# Reshaping a nanobody against archaeal elongation factor 1-beta

The target, elongation factor 1-beta from Archaea: MSSGGGRVYVVARVFPKGIEVNLEELKKKIGEVLPKEFQLVKIEEEPIAFGLKALKVHVVIPEETTGGTEPLERAISSIDDVSQVEVIYITRMFV

The starting nanobody (VHH): EVQLVESGGGVVQPGGSLRLSCAASGSTSDIIMMYWYRQAAGIERELIATIFITGYREYVDSVKGRFTISRDNSENTMYLQMNSLRAEDTGLYYCAATVFEGYEMYNYWGQGTLVTVSS

A model of the two together, with the target as the first chain:
């Protein structure tokens, strides 16, 4: 039992609406929309097709987050340039 | 594999300061978080400070305002600046790191460095 509550590591795949989306600006917006208690770890670019790239967003969230990953997904989906958000990995952190 | 070596522990009077170092070596490029823990005799090891690779920092309440975690990525070294030390800060201080690679998570620990705060 951890004294500060547990943490969960989440990787979300974020699809931009199109190839015209500026990925560096999108990365910045993603960092800005996250709740303060969610900690952005890194964002990786993932080529998918025809010059389009998805972003793999790595975030640490409190284990007791109400709704699990839903607040993360909702926050990122609120960005106008985002087409879809898909959680592709989730694990409890043990340190 | 990652190896962590702490240094900087010693004996200090109440109100004094110490700076601990944690040198990381090996496959350090995938470290995503680093931590300081401490363990006083007869009690469980306690997380006291965390630093994310992004530079975000968290502390337990008992050390907020007195301790500062920092990291020099160019030297793969993490620090803990400890100010306004008190007897209850006495203990063995451990560095730890989390690596995320290939969708697997690994944790590594140092051997610890002893801090004694006494008159």
């Amino acid at each position: 039992m951890s004294s500060g509550g547990g943490r969960v590591y989440v990787v979300a795949r974020v699809f931009p609406k199109g190839i015209e989306v500026n990925l560096e600006e999108l990365k910045k917006k993603i960092g800005e929309v996250l709740p303060k208690e969610f900690q952005l770890v890194k964002i990786e670019e993932e080529p998918i097709a025809f010059g389009l790239k998805a972003l793999k967003v790595h975030v640490v969230i409190p284990e007791e987050t109400t709704g699990g990953t839903e607040p993360l997904e909702r926050a990122i989906s609120s960005i106008d340039d985002v087409s879809q958000v898909e959680v592709i990995y989730i694990t409890r952190m043990f340190v | 594999e990652v190896q962590l070596v702490e240094s900087g522990g010693g004996v200090v009077q109440p109100g004094g300061s110490l700076r601990l170092s944690c040198a990381a070596s090996g496959s350090t490029s995938d470290i995503i978080m680093m931590y300081w823990y401490r363990q006083a005799a007869g009690i469980e090891r306690e997380l006291i400070a965390t630093i994310f690779i992004t530079g975000y920092r968290e502390y337990v309440d008992s050390v907020k305002g007195r301790f500062t975690i920092s990291r020099d990525n160019s030297e793969n070294t993490m620090y803990l600046q400890m100010n306004s030390l008190r007897a209850e800060d006495t203990g063995l201080y451990y560095c730890a790191a989390t690596v995320f690679e290939g969708y697997e998570m690994y944790n590594y620990w140092g051997q610890g460095t002893l801090v004694t705060v006494s008159s």

The site lay across the target's strands, including Tyr9, Val41 and Tyr89 and the polar Arg7 and Gln39, and extended onto a hydrophobic tail of Met93, Phe94 and Val95. All three of the nanobody's binding loops, the CDRs, touched the site. Residues are numbered sequentially along each chain, without an antibody numbering scheme.

Every structure here was predicted, and every binding outcome was computed from those models rather than measured. Each round made substitutions in the baseline, the best design up to that point, and was compared with it.

## CDR1, CDR2 and the strand around target Val41

Round 1 tried Phe52→Gln/Thr54→Met and produced a large predicted loss. In the baseline, CDR2's Phe52 rested against target Gln39 and Val60, and Thr54 against target Val41. The variant could not be placed reliably on the target. Losing the aromatic ring or crowding the strand with a long methionine could have been responsible.

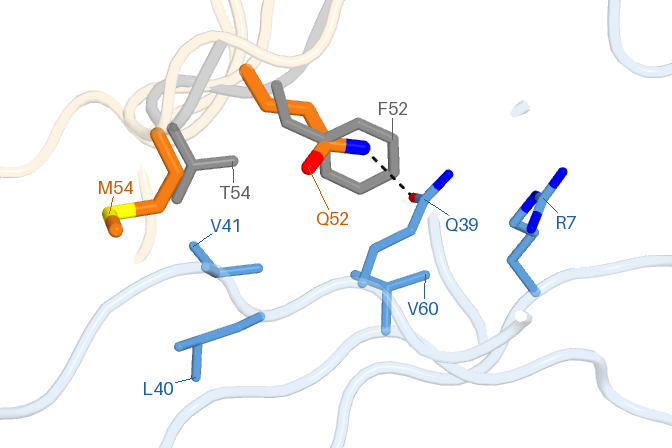
Phe52→Gln/Thr54→Met near target Gln39, Val41 and Val60, with old side chains in gray, new ones in orange and target residues in blue. The close-ups each come from a single predicted structure, whose polar contacts are dashed; the discussion ignores those that don't recur across predictions.

In round 2, Ile32→Met/Glu58→Gln also gave a large predicted loss. CDR1's Ile32 had contacted target Tyr9 and Val41, while CDR2's Glu58 formed a salt bridge with target Arg7. Glutamine lacks the charge for that bridge, and methionine is more flexible than isoleucine. Either might explain why no dependable binding arrangement emerged.

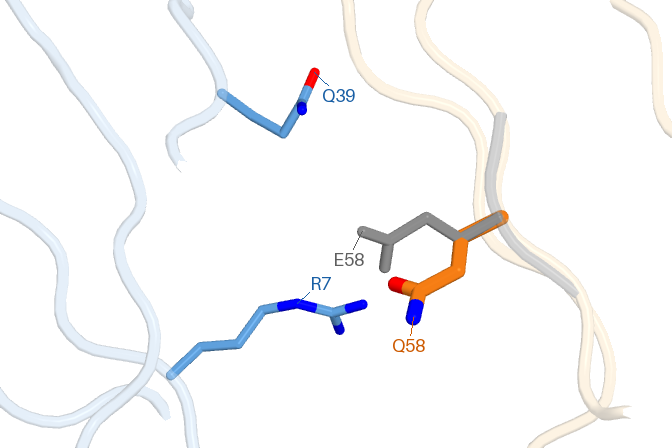
Glu58→Gln beside target Arg7 and Gln39, with the variant superimposed on the earlier design's pose.

Tyr35→Phe/Ile53→Arg followed in round 3, with a large predicted loss. Binder Tyr35 had lain against target Val95, and binder Ile53 against target Val41. The pair removed a hydroxyl at one hydrophobic contact and brought a long, charged side chain to the other. The modelled complex was too uncertain to show which mattered.

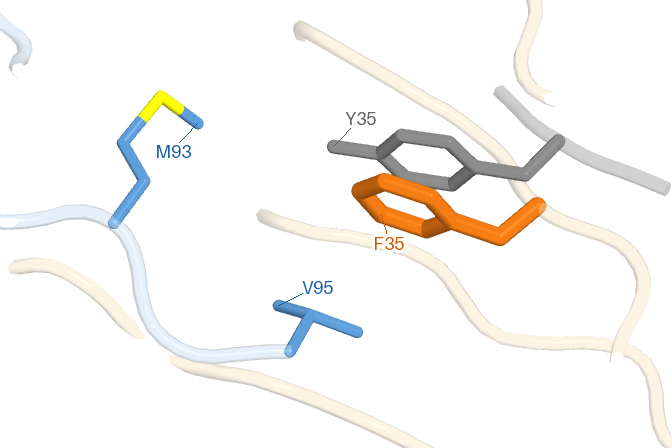
Tyr35→Phe with target Met93 and Val95.

Round 4 made a single substitution, Ile32→Leu, and the predicted loss was large. Leucine is as big as isoleucine and similarly hydrophobic, but it branches one carbon farther from the backbone. Since that was enough to leave the nanobody's placement in doubt, the contact with target Tyr9 and Val41 probably depended on side-chain shape.

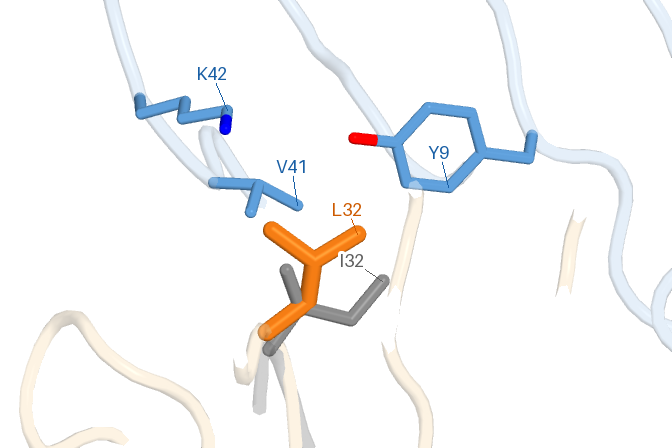
Ile32→Leu beside target Tyr9, Val41 and Lys42.

## The surfaces around target Tyr9 and Gln39

Round 5 combined Tyr56→Ala/Met105→Leu and left predicted binding about the same, so neither was kept. Binder Ala56 only grazed target Gln39, which the tyrosine had covered. In CDR3, Leu105 retained methionine's contacts with target Tyr9 and Met93 and added Thr91. Both positions appeared tolerant, although opposing effects might have cancelled.

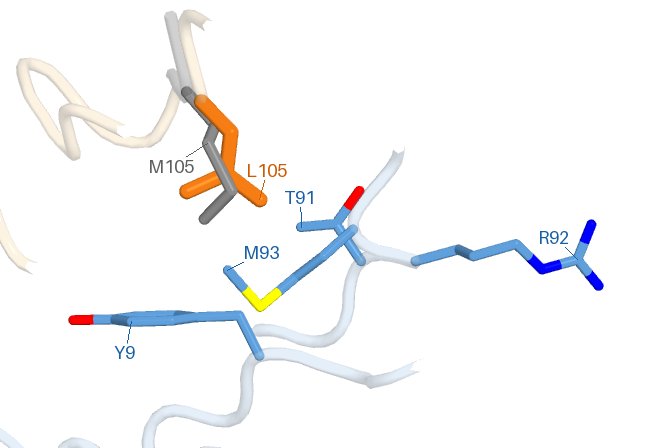
Met105→Leu with target Tyr9, Thr91 and Met93.

With Thr98→Phe/Phe100→Val, round 6 brought a predicted loss. CDR3's Phe100 had spanned target Tyr9, His58 and Tyr89, whereas Thr98 had scarcely reached target Met93. Valine would be unlikely to cover that aromatic cluster, and a ring at position 98 may have fitted poorly. There was no trustworthy model of the complex in which to check either idea.

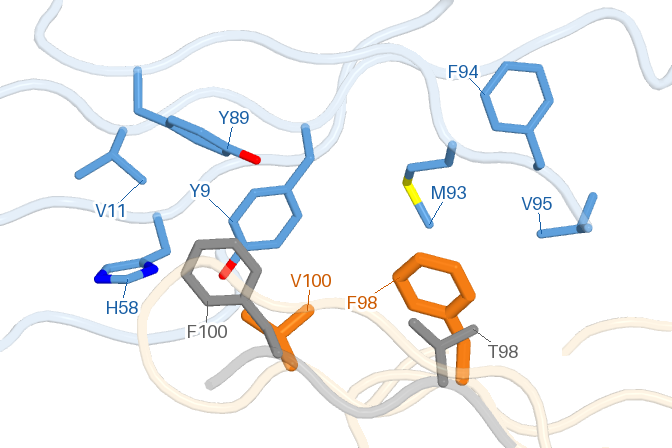
Thr98→Phe/Phe100→Val with target Tyr9, His58, Tyr89 and Met93.

Round 7 introduced Ile53→Trp/Tyr56→Asn, for a large predicted loss. The old residues had touched target Val41 and Gln39 respectively, and the new contacts could not be established. Because alanine had seemed acceptable at binder position 56, the bulky tryptophan was the likelier cause, though it was not tested alone.

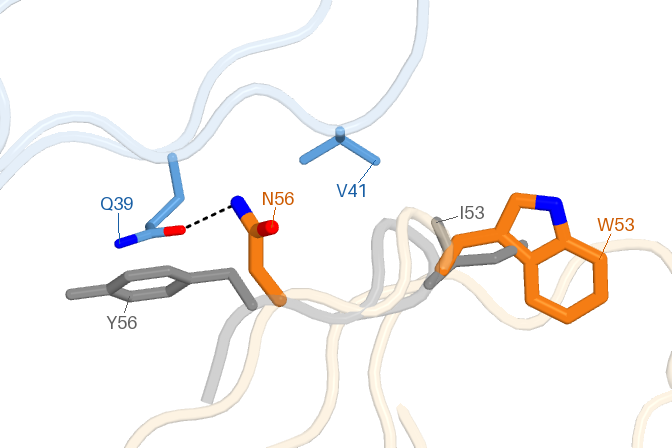
Ile53→Trp/Tyr56→Asn beside target Gln39 and Val41.

Round 8 paired Thr54→Ser/Met105→Ile and yielded a predicted gain, making this variant the baseline. Binder Ser54 exchanged threonine's contact with target Val41 for a hydrogen bond to Gln39, perhaps because dropping the methyl group let the hydroxyl turn. Binder Ile105 kept target Tyr9 and Met93 and added Thr91, as leucine had. Nearby, binder Phe52 gained a contact with target Arg7 and lost Val60.

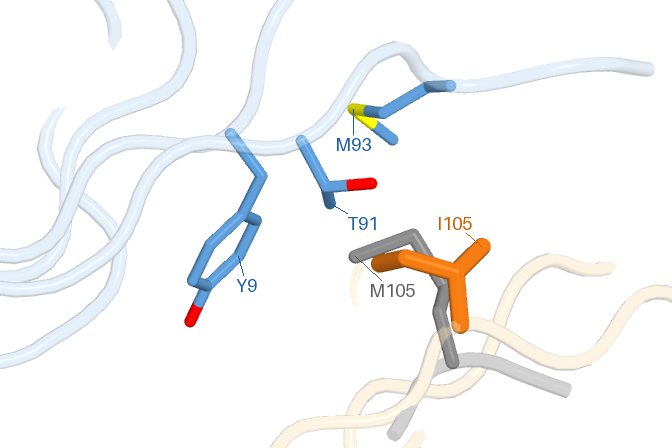
Met105→Ile with target Tyr9, Thr91 and Met93.

In round 9, Ile32→Met/Tyr35→Val led to a large predicted loss. Binder Ile32 had by then settled against target Tyr9 and Met93, and binder Tyr35 still met target Val95. The variant found no convincing fit. This agreed with a shape preference at position 32, but removing the ring at position 35 could also have contributed.

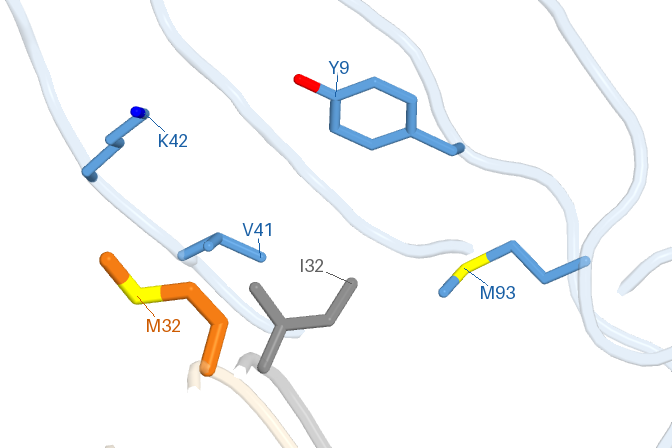
Ile32→Met near target Tyr9, Val41 and Met93.

Round 10 made the reversion Ile105→Met, and predicted binding was essentially unchanged. Methionine held target Tyr9 and Met93 but gave up Thr91, so that contact apparently mattered little. This variant differed from the start only by Ser54, which pointed to the serine as the main source of the gain in round 8. The baseline kept Ile105.

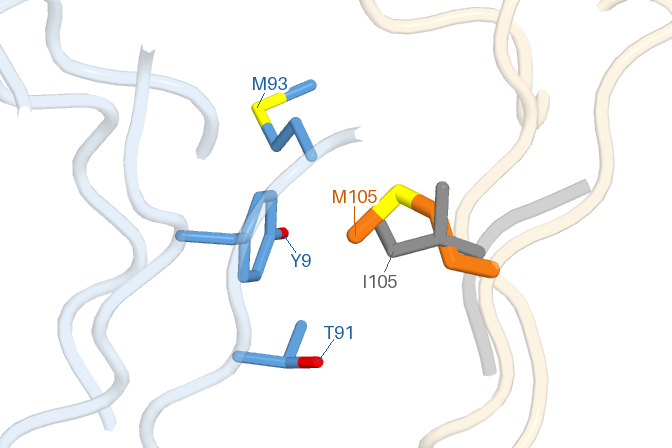
Ile105→Met with target Tyr9, Thr91 and Met93.

## The target's tail and the neighbouring strands

Thr98→Glu/Asn107→Leu, in round 11, gave a predicted gain, and both were carried forward. Binder Thr98 had touched only target Met93. Glu98 lay along Met93, Phe94 and Val95 and hydrogen-bonded to the backbone of the last two, showing how even a hydrophobic tail offers polar partners to a carboxylate.

Binder Leu107 gave up asparagine's hydrogen bond to the target's Phe94 backbone but made nonpolar contact with both Phe94 and Val95. Elsewhere, binder Met33 reached target Arg7 and binder Ile105 reached target Phe94, while framework Tyr37 left target Val95. Neither substitution could be credited alone.

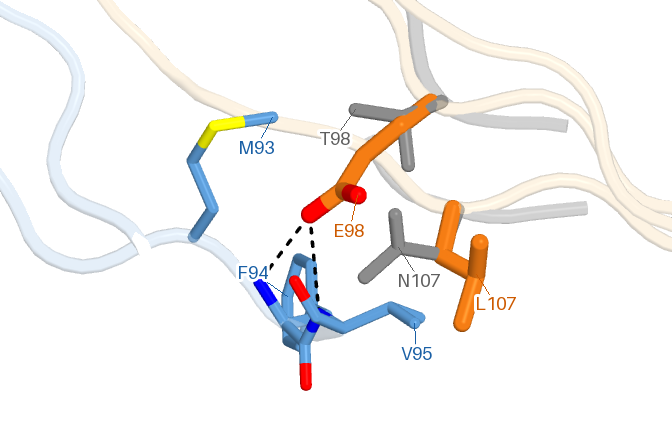
Thr98→Glu/Asn107→Leu with target Met93, Phe94 and Val95.

Round 12 tested Ile32→Val/Ile53→Val, and the resulting predicted gain made it the new baseline. Each valine kept its isoleucine's target partners: Tyr9, Val41 and Met93 for position 32, and Val41 for position 53. Binder Phe100 additionally reached target Val11. Unlike leucine and methionine, valine preserves branching at the beta carbon, and its smaller size may have let the loops settle. The nearly unchanged contacts did not fully explain the gain.

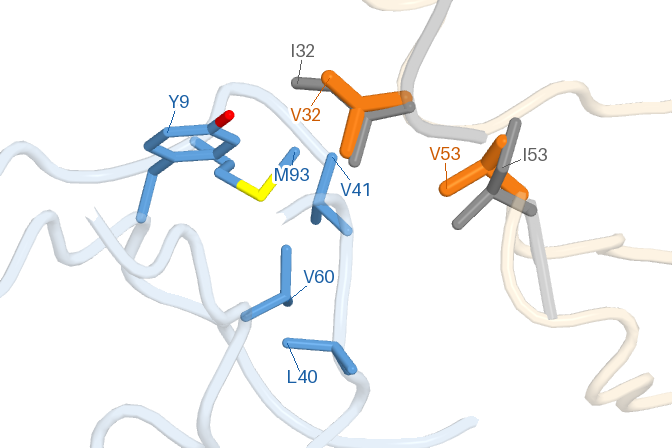
Ile32→Val/Ile53→Val near target Tyr9, Val41 and Met93.

## Around target Arg7

Round 13 brought in Val53→Tyr/Glu58→Asp and returned a predicted loss. Binder Tyr53 only brushed target Val41, despite being larger than valine. Binder Asp58 lost the salt bridge with target Arg7 and instead touched target Met1, as did binder Leu47. Aspartate kept the charge but seemingly lacked the reach, and either weakened contact could have accounted for the result.

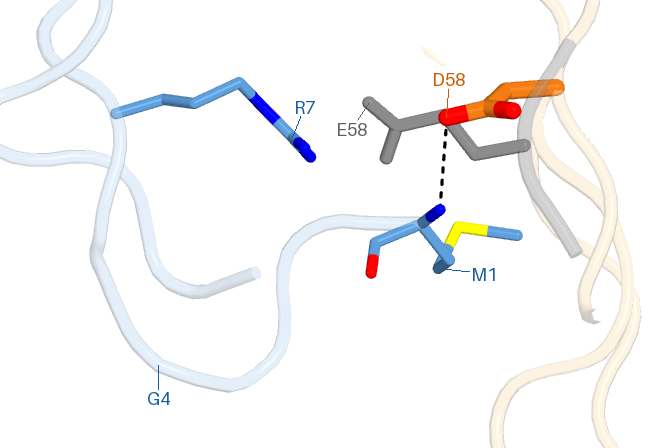
Glu58→Asp with target Met1, Gly4 and Arg7.

Met33→Val stood alone in round 14 and delivered a predicted gain, so it joined the baseline. CDR1's methionine had leaned on target Arg7 and Met93, whereas valine made only glancing contact with Met93. Binder Phe52 regained target Val60, while binder Glu98 and Leu107 stopped packing against target Val95. Contacts alone did not account for the gain; possibly a compact side chain left its neighbours more room.

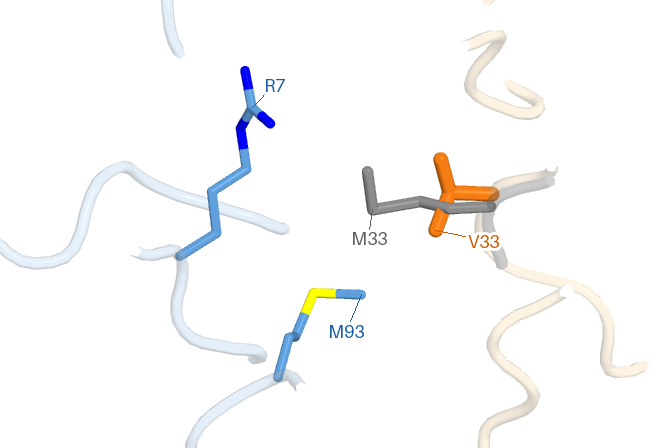
Met33→Val beside target Arg7 and Met93.

## CDR3 and the backbone of the target's tail

In round 15, Tyr56→Ala/Glu98→Asp caused a large predicted loss. Binder Ala56 again hardly reached target Gln39. Binder Asp98 touched only target Met93 and lost both hydrogen bonds to the tail. Binder Tyr35 and Phe52 also parted from target Val95 and Val60 respectively. Given the neutral result with alanine in round 5, the shorter acid was the more probable cause.

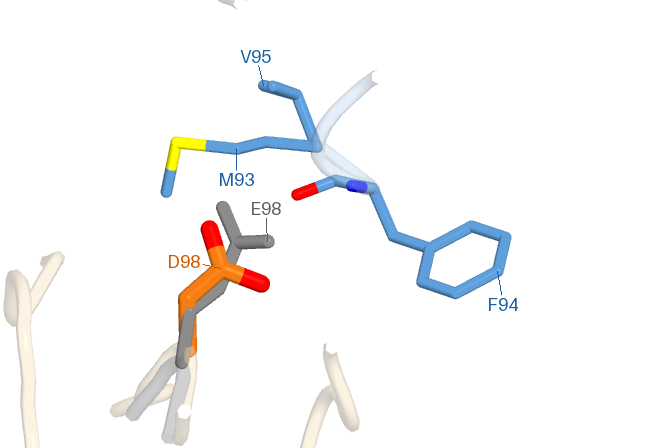
Glu98→Asp with target Met93, Phe94 and Val95.

Round 16 tried Ser54→Asn/Glu98→Tyr, and the outcome was a predicted loss. Binder Asn54 kept a hydrogen bond to target Gln39 and added one to the Leu40 backbone. Binder Tyr98 still bonded to the backbone of target Phe94, but not Val95.

Farther along CDR3, Tyr103 lost its hydrogen bond to target Lys56 and both its backbone hydrogen bond and packing with target Tyr89. New contacts from binder Tyr37 to target Val95, and from the binder's Ile105 backbone to target Tyr89, apparently did not compensate.

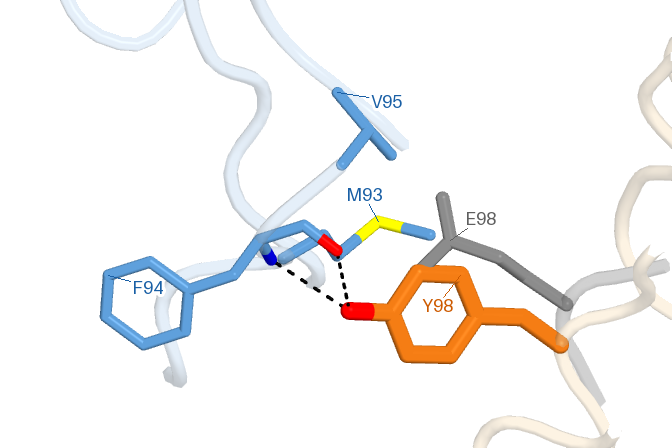
Glu98→Tyr with target Met93, Phe94 and Val95.

Val53→Ile/Ile105→Glu, in round 17, resulted in a large predicted loss. Binder Ile53 touched target Val41, as in earlier baselines. Binder Glu105 left target Tyr9 and lay against Met93 and Phe94, hydrogen-bonding to the Phe94 backbone. Binder Phe100 shifted from target His58 and Tyr89 to Thr91 and Met93. The likelier culprit was a charge at position 105, where three hydrophobic residues had served, although restoring isoleucine at 53 may have cost something too.

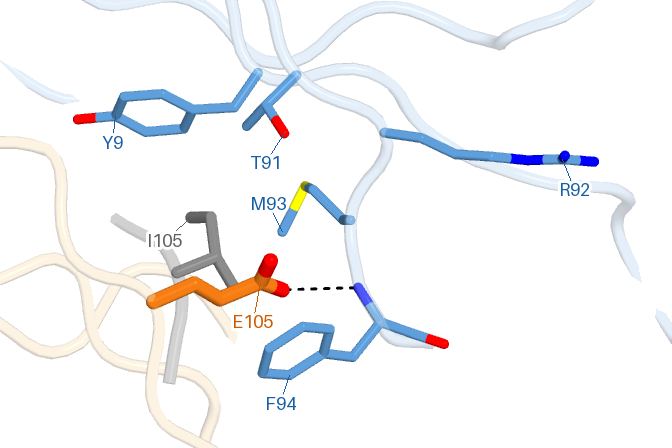
Ile105→Glu near target Tyr9, Thr91, Met93 and Phe94.

## The interface as a whole

The best design came from round 14 and represented a large predicted gain over the start, with a confidently modelled interface. It carried Ile32→Val/Met33→Val/Ile53→Val/Thr54→Ser/Thr98→Glu/Met105→Ile/Asn107→Leu.

Its sequence: EVQLVESGGGVVQPGGSLRLSCAASGSTSDIVVMYWYRQAAGIERELIATIFVSGYREYVDSVKGRFTISRDNSENTMYLQMNSLRAEDTGLYYCAAEVFEGYEIYLYWGQGTLVTVSS

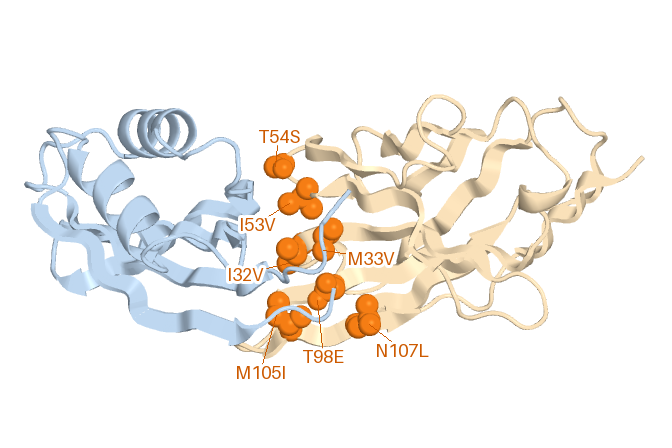
The final complex, with the target in pale blue, the binder in pale orange and side chains that differ from the start as orange spheres.

On the target's strands, the predictions favored compact, beta-branched hydrophobic residues at binder positions 32 and 53, against target Tyr9 and Val41, and valine over methionine at binder position 33. Serine at 54 offered a hydrogen bond to target Gln39. Every baseline retained binder Glu58 for target Arg7, along with the aromatic binder residues Tyr35, Phe52, Phe100 and Tyr103, although their individual contributions were never isolated.

At the target's tail, the predictions favored binder Glu98, long enough to reach the backbone of target Phe94 and Val95, together with a hydrophobic Leu107. Binder position 105 accepted methionine, leucine or isoleucine against target Tyr9.

The clearest substitution to avoid in the binder was leucine at 32. Paired substitutions also argued against methionine there, bulky or charged residues at 53, shorter acids at 58 and 98, a charge at 105, and removal of the rings at 35, 52 and 100. Overall, the predictions favored side chains of suitable shape and reach over those that simply added bulk or contacts.